Redesigning a nanobody against a bacterial DUF2283 protein

The target is a bacterial DUF2283 domain-containing protein: MAEMTLPRALIAPLLAVPARHFWIDYDEQADVLYISFRKPQQANDSVMEEEDFIYHYHDSEVVGITVLNASTKS

The starting nanobody, numbered sequentially like the target: QVQLQESGGGLVQAGGSLRLSCAASGRTSSIFGMGWFRQAPGKEREFVAAVSWSDGSTYNADSVKGRFTISRDNAKNTVSLQMNSLKPEDTAVYYCAAGAPAPRNEEYVDYWGQGTQVTVSS

The predicted pose of the binder on its target:
Amino acid sequence: MAEMTLPRALIAPLLAVPARHFWIDYDEQADVLYISFRKPQQANDSVMEEEDFIYHYHDSEVVGITVLNASTKS
Amino acid sequence: QVQLQESGGGLVQAGGSLRLSCAASGRTSSIFGMGWFRQAPGKEREFVAAVSWSDGSTYNADSVKGRFTISRDNAKNTVSLQMNSLKPEDTAVYYCAAGAPAPRNEEYVDYWGQGTQVTVSS
Repeated sequence: MAEMTLPRALIAPLLAVPARHFWIDYDEQADVLYISFRKPQQANDSVMEEEDFIYHYHDSEVVGITVLNASTKS
Repeated sequence: QVQLQESGGGLVQAGGSLRLSCAASGRTSSIFGMGWFRQAPGKEREFVAAVSWSDGSTYNADSVKGRFTISRDNAKNTVSLQMNSLKPEDTAVYYCAAGAPAPRNEEYVDYWGQGTQVTVSS
């Protein structure tokens, strides 16, 4: 069993996101990163706001972000 | 605000073929992929196949690889599922799904069709 660790440099960026919960699924075959800020998302509108970034909304609230070609983002 | 309409279900003998189609209408700009799930009575709904709008890549569940092919109509928000070498185990209600790129997980499906019955007799 591989040991699970979290790079310390990841903590500050995570805290800068105005969300209390993160559910993260990575589909390696598709290279798509799914980030949910609530579960279930129950999105009622989804918009590609910039290349490869799809924002999922319920009304005015962002409930998730889907990142295409995730391994290439820096 | 997206409506999905399936067609093509029916009864077929084992070893036979069927082709399902699903057309999306309404606010289709909210769709980034489409696919198919299926549910046999008393079982959980399971992923079958999906296609992503972003690069046209397709994905199949292991149980249907080599037998089922999903394709997208270039000019439309329509997908088809060609099902070959059908087995009794493929008997289920097949649901069209739309939402996330390659919606392989039900959580990322925003819109569902009403389902179409596929029955494979031995």

Every structure and change in binding here is computed by a model rather than measured.

Problem: The binder's CDR3 loop rests A100 and Y108 on target Y34, with Y108 also packing against and hydrogen-bonding to target D25. What happens with A to P at position 100 and Y to W at position 108?

Solution: The pair is predicted to strengthen binding and becomes the baseline. Both keep their contacts, and W108 also reaches target S36. A stiffer loop, a broader ring or both may help.

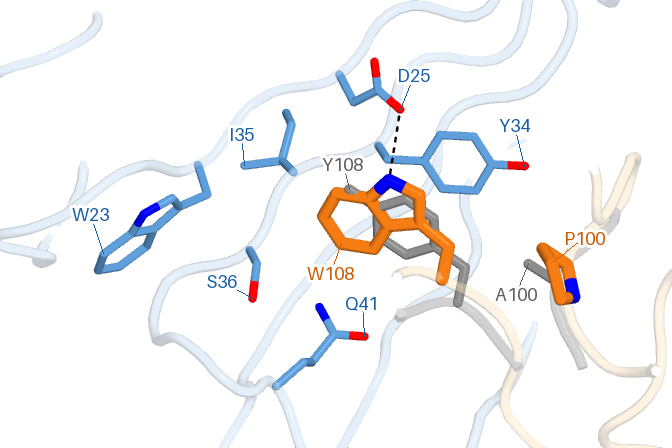
Swaps at 100 and 108 near target D25, Y34 and S36, with old side chains gray, new ones orange and target residues blue. These views use one predicted model apiece and draw its polar contacts as dashes; the text goes by what most predictions agree on, which may be fewer bonds.

Problem: In CDR2, binder S54 grazes target L68. What does S to K at position 54 do?

Solution: It is predicted to be harmless but no improvement, so the baseline stays. K54 packs on L68 and forms salt bridges with target E51 and D52. Shedding water and immobilizing a flexible lysine may cancel the gain.

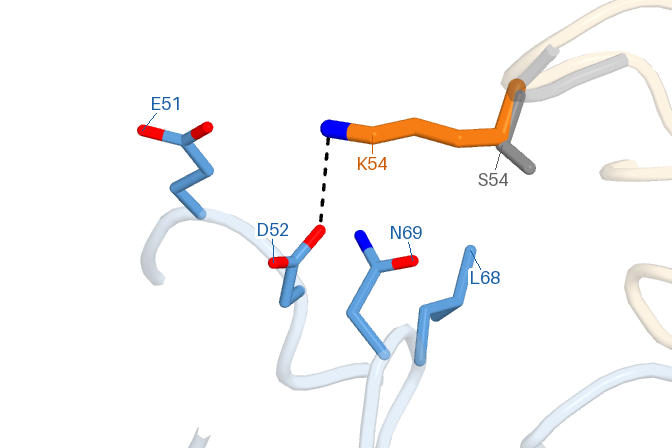
S to K at 54, with target E51, D52 and L68.

Problem: Binder W108 lies against target D25, Y34 and S36. How does W to R at position 108 fare?

Solution: It is strongly disfavored by the calculation, and no reliable pose emerges. Arginine could pair with D25, but probably cannot replace the broad aromatic face.

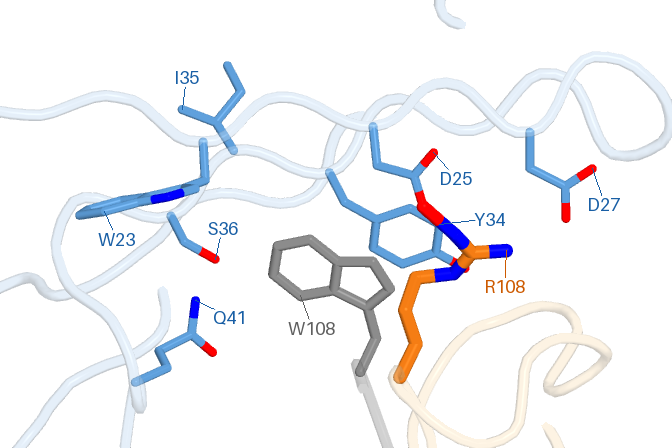
W to R at 108, with target D25, Y34 and S36.

Problem: Binder F32, in CDR1, packs on target S46, M48 and I54, and binder P101 on target I54, T66 and L68. What about F to M at position 32 with P to Q at position 101?

Solution: This design is predicted to bind worse, and its placement is uncertain. Two rings give way to flexible chains, which may fit this largely greasy patch poorly.

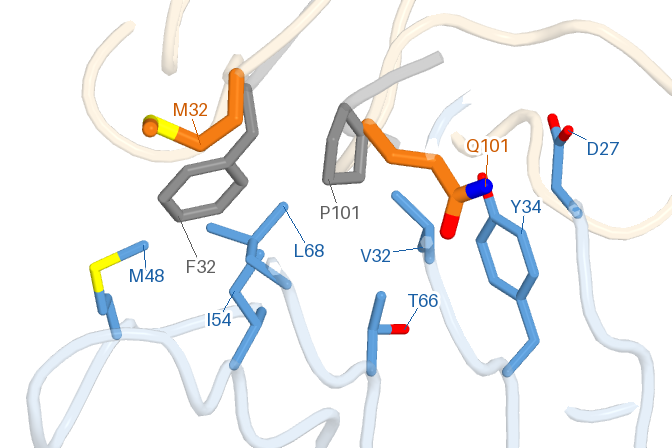
Swaps at 32 and 101 laid onto the baseline pose, with target M48, I54, T66 and L68.

Problem: Binder S30 hydrogen-bonds to target D45, while binder P103 has no lasting contact. What follows from S to I at position 30 and P to L at position 103?

Solution: The calculation favors the pair, and both join the baseline. I30 brushes target N44, D45 and S46, and L103 brushes Y34. Binder W108 gains target I35, while binder Y59 loses target Q29. Extra nonpolar surface may help, though such light contacts explain little.

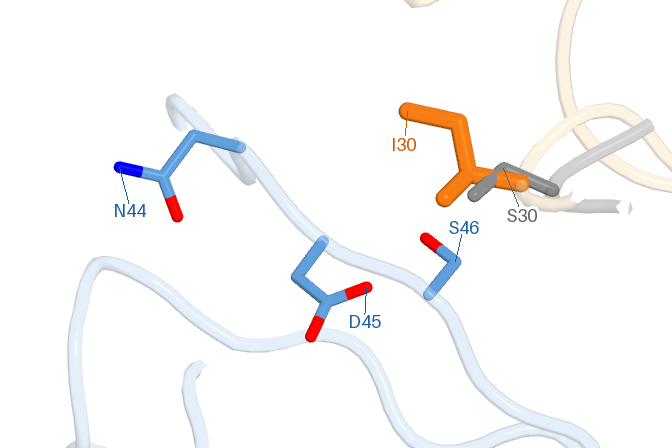
S to I at 30, with target N44, D45 and S46.

Problem: Binder Y59 packs on target A30, and binder N105 hydrogen-bonds to target D25. What if we make Y to F at position 59 and N to L at position 105?

Solution: The design is predicted to bind much more weakly, with no dependable pose. Leucine cannot hydrogen-bond to D25, a plausible cost, but the missing tyrosine hydroxyl could matter too.

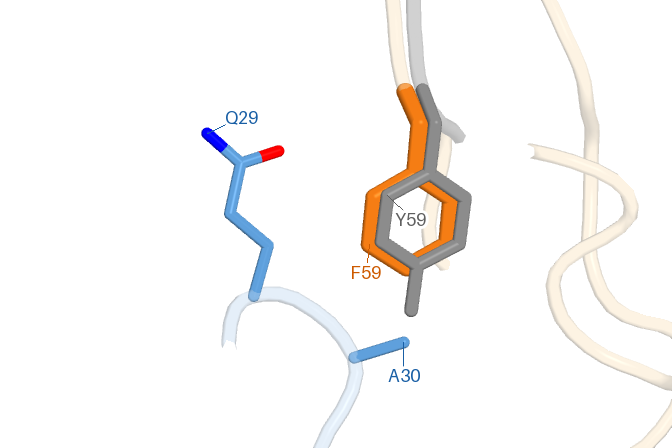
Y to F at 59, with target Q29 and A30.

Problem: Binder F32 covers target S46, V47, M48 and I54. Binder P101 packs on target I54 and L68, and its backbone hydrogen-bonds to Y34. How do F to L at position 32 and P to V at position 101 compare?

Solution: They are predicted to be very harmful, leaving the complex unresolved. Both replacements are hydrophobic, suggesting that shape matters at one or both sites.

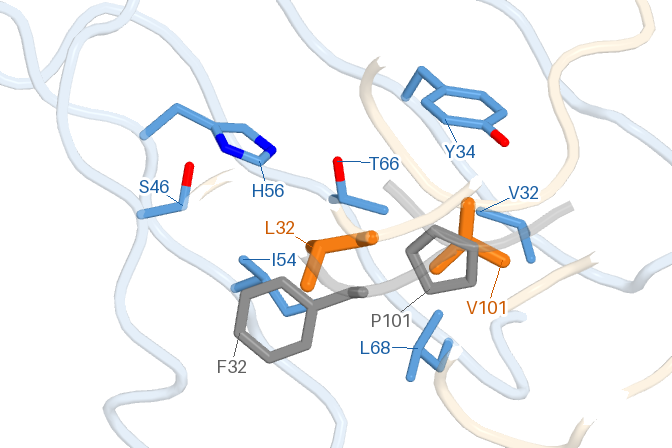
Swaps at 32 and 101, with target Y34, S46, I54 and L68.

Problem: Binder Y59 sits on target A30, and binder Y111 skims target A43 and N44. What comes of Y to L at position 59 and Y to F at position 111?

Solution: Together they are predicted to weaken binding. L59 makes no steady contact, F111 skims only A43, and binder W108 loses target I35. Leucine may be too short to reach A30, though either swap could be responsible.

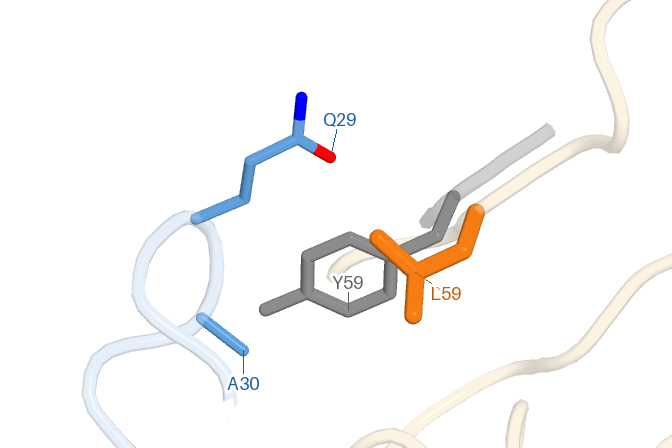
Y to L at 59, with target Q29 and A30.

Problem: Binder P101 meets target Y34, I54 and L68. What does P to A at position 101 do alone?

Solution: It is predicted to weaken binding sharply, and the model finds no convincing pose. Proline probably both fills space and holds the backbone in position to bond with Y34.

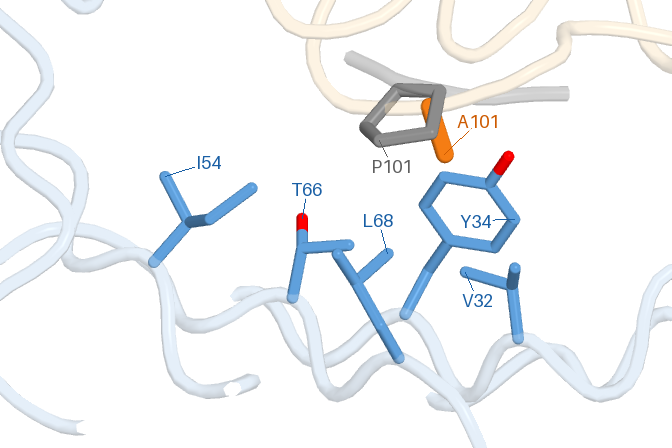
P to A at 101, with target Y34, I54 and L68.

Problem: Binder P100 and W108 share target Y34, and W108 also contacts target D25, I35 and S36. What about P to H at position 100 with W to M at position 108?

Solution: This design is predicted to bind far worse and has no trustworthy placement. Histidine may crowd Y34, while methionine lacks tryptophan's flat ring and hydrogen-bond donor.

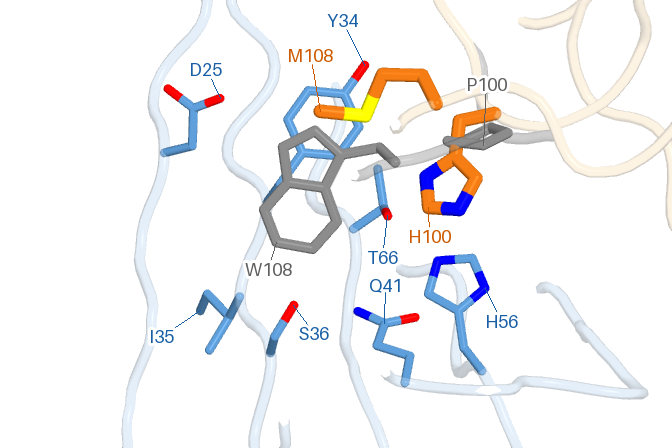
Swaps at 100 and 108, with target D25, Y34 and S36.

Problem: Binder S54 lightly touches target L68, and binder Y59 packs on target A30. What happens with S to Y at position 54 and Y to W at position 59?

Solution: The calculation disfavors them. Y54 packs on target M48 and L68 and hydrogen-bonds to D52, and W59 keeps A30. However, binder P101 loses its bond to target Y34, and W108 loses I35. The added bulk may nudge CDR3 out of place.

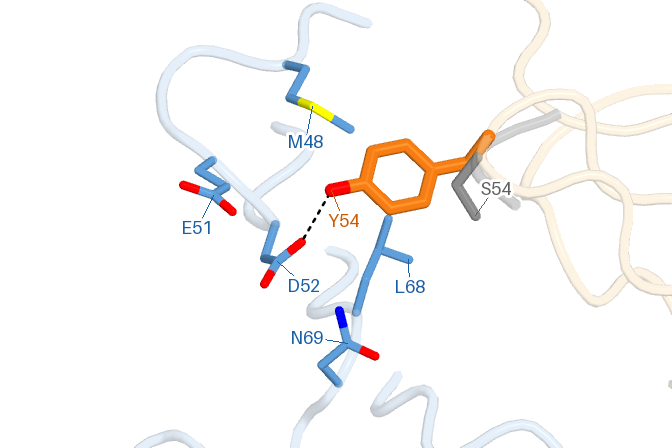
S to Y at 54, with target M48, D52 and L68.

Problem: Binder R27 forms a salt bridge with target D45 and bonds to the backbone of target N44. The backbone of binder A102 bonds to target Y34. How do R to Y at position 27 and A to M at position 102 fare?

Solution: They are predicted to be severely harmful, and no clear pose results. Tyrosine gives up the salt bridge, and methionine may be too large so near Y34.

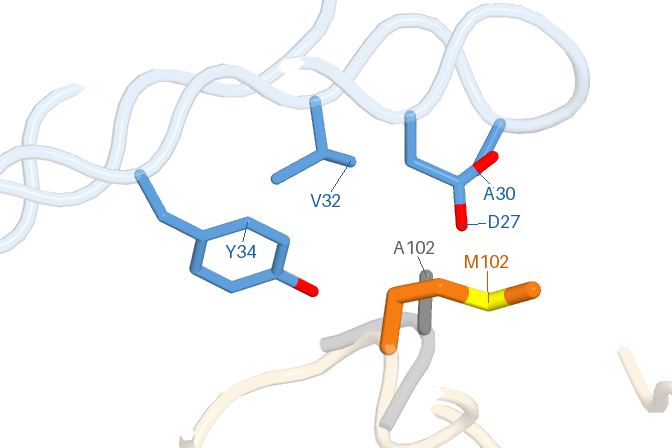
A to M at 102, with target D27, V32 and Y34.

Problem: Binder F32 spans target S46, V47, M48 and I54. What does F to M at position 32 do by itself?

Solution: The design is predicted to bind far more weakly, without a settled pose. A flexible chain apparently cannot match the ring's packing.

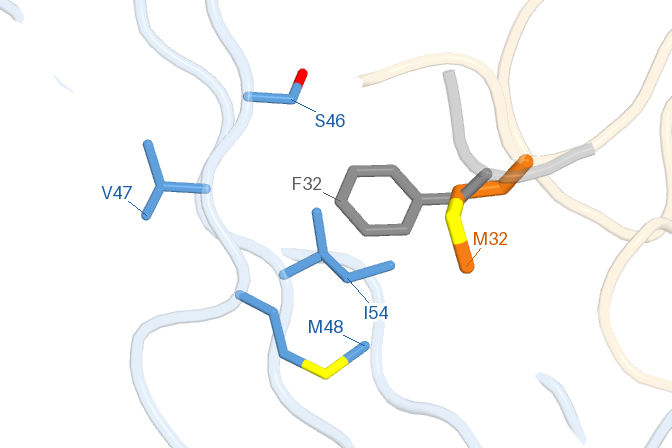
F to M at 32, with target S46, V47, M48 and I54.

Problem: Binder P101 contacts target Y34, I54 and L68, and binder W108 contacts target D25 and Y34 through S36. What if P to A at position 101 accompanies W to Y at position 108?

Solution: The calculation heavily disfavors this design and cannot place it confidently. A101 alone does likewise, so we learn only that restoring tyrosine does not rescue it.

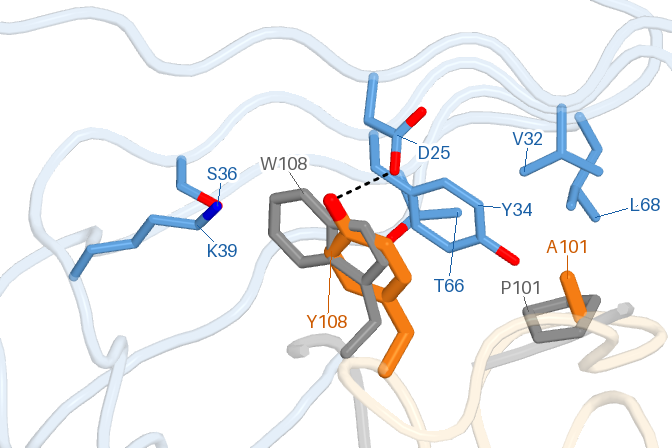
Swaps at 101 and 108, with target D25, Y34, S36 and L68.

Problem: Binder F32 presses on target S46 through M48, and on I54. What does adding a hydroxyl, F to Y at position 32, change?

Solution: Predicted binding is much worse. Y32 keeps S46 and I54 and hydrogen-bonds to the M48 backbone, but no longer packs on V47 or M48. Accommodating the hydroxyl may shift the ring off its seat.

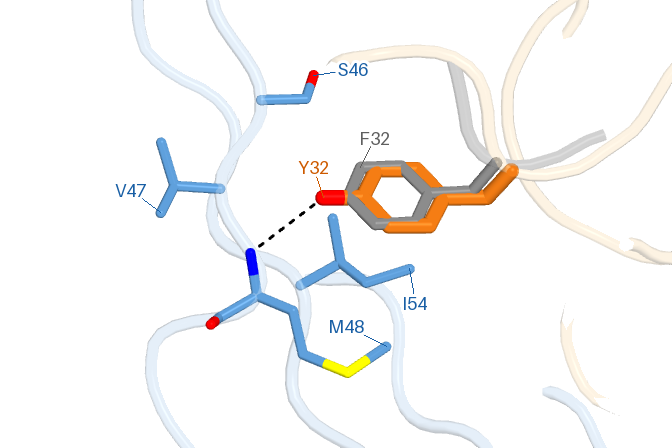
F to Y at 32, with target S46, V47, M48 and I54.

Problem: Binder L103 just reaches target Y34, and binder D110 just reaches target Q41. What about L to Q at position 103 and D to S at position 110?

Solution: The design is predicted to bind more weakly. Q103 still grazes Y34, S110 has no stable contact, and binder W108 loses target I35. These small changes offer no clear explanation.

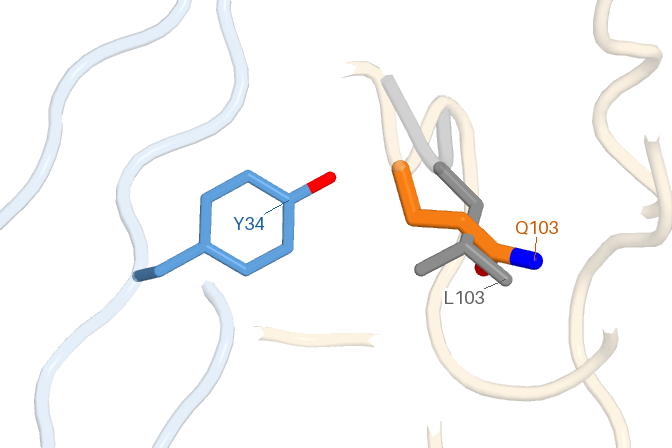
L to Q at 103, with target Y34.

Problem: Binder F32 packs on target S46 through M48 and I54. Binder R104 forms a salt bridge with target D27, and packs against and hydrogen-bonds to Q29. What follows from F to V at position 32 and R to M at position 104?

Solution: They are predicted to weaken binding greatly, leaving the pose in doubt. Losing the ring, the charge or both could account for it.

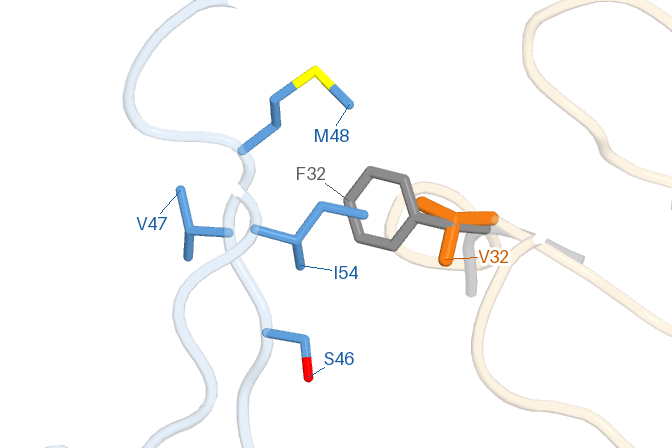
F to V at 32 laid onto the baseline pose, with target S46, V47, M48 and I54.

Problem: Binder R104 engages target D27 and Q29. How does R to I at position 104 fare alone?

Solution: It is predicted to be very harmful, with no credible pose. Like methionine, isoleucine offers these polar residues neither charge nor a hydrogen-bond donor, which likely explains the loss.

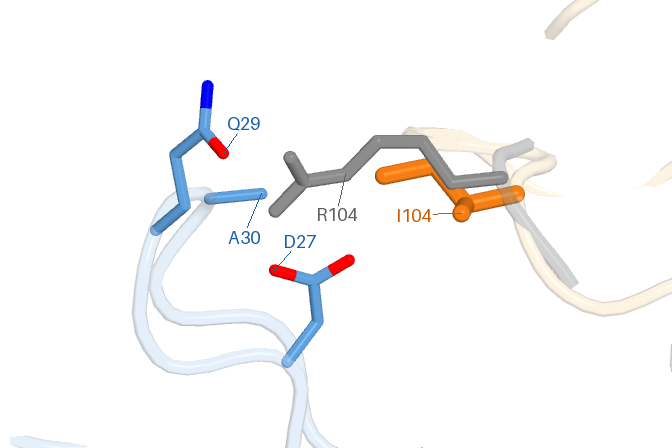
R to I at 104, with target D27 and Q29.

Problem: Binder D110 makes only glancing contact with target Q41. What does D to Q at position 110 do?

Solution: The design is predicted to bind much more tightly and becomes the baseline. Q110 hydrogen-bonds to target S46 and H56, although binder W108 loses target I35. Serine also removed the charge, in a disfavored pair, so glutamine's reach and bonding may be what counts.

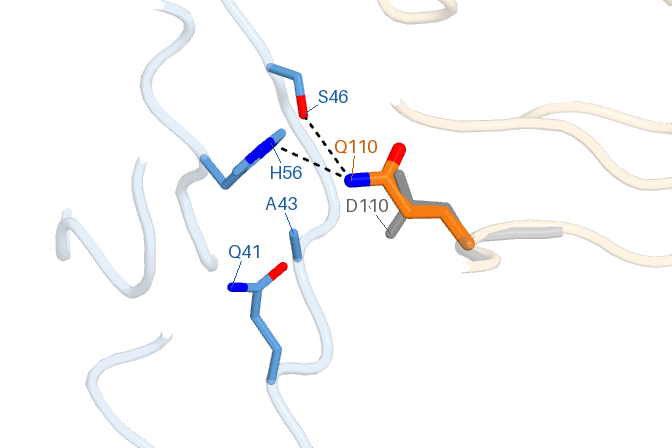
D to Q at 110, with target Q41, S46 and H56.

The best design carries I30, P100, L103, W108 and Q110. It has a confidently modelled interface and is predicted to bind far better than the start.

Its sequence is: QVQLQESGGGLVQAGGSLRLSCAASGRTSIIFGMGWFRQAPGKEREFVAAVSWSDGSTYNADSVKGRFTISRDNAKNTVSLQMNSLKPEDTAVYYCAAGPPALRNEEWVQYWGQGTQVTVSS

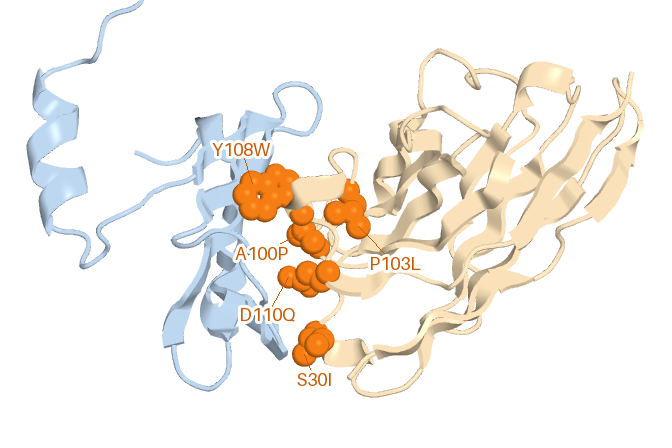
The final complex, with the target pale blue, the binder pale orange and changed side chains as orange spheres.

Against this target, the predictions favor well-fitted rings on the exposed strands. Binder F32 covers target S46 through M48 and I54, while binder P101 covers target I54 and L68. Binder P100 and W108 rest on target Y34, which also bonds to the backbone at binder positions 101 and 102.

Around that core, the predictions favor polar partners: a positive R104 for target D27 and Q29, and a long, neutral Q110 for target S46 and H56. The best design also pairs binder R27 with target D45, N105 and W108 with target D25, and E107 with target K39. Binder Y59 rests on target A30, and hydrophobic I30 and L103 are favored together, though none of these three is tested alone.

The calculations argue against replacing binder F32 or P101, even with similar residues, against trading W108 for a flexible chain, and against making position 104 hydrophobic. Extra contacts from position 54 bring no predicted gain. New bonds appear most useful when they leave the core packing intact.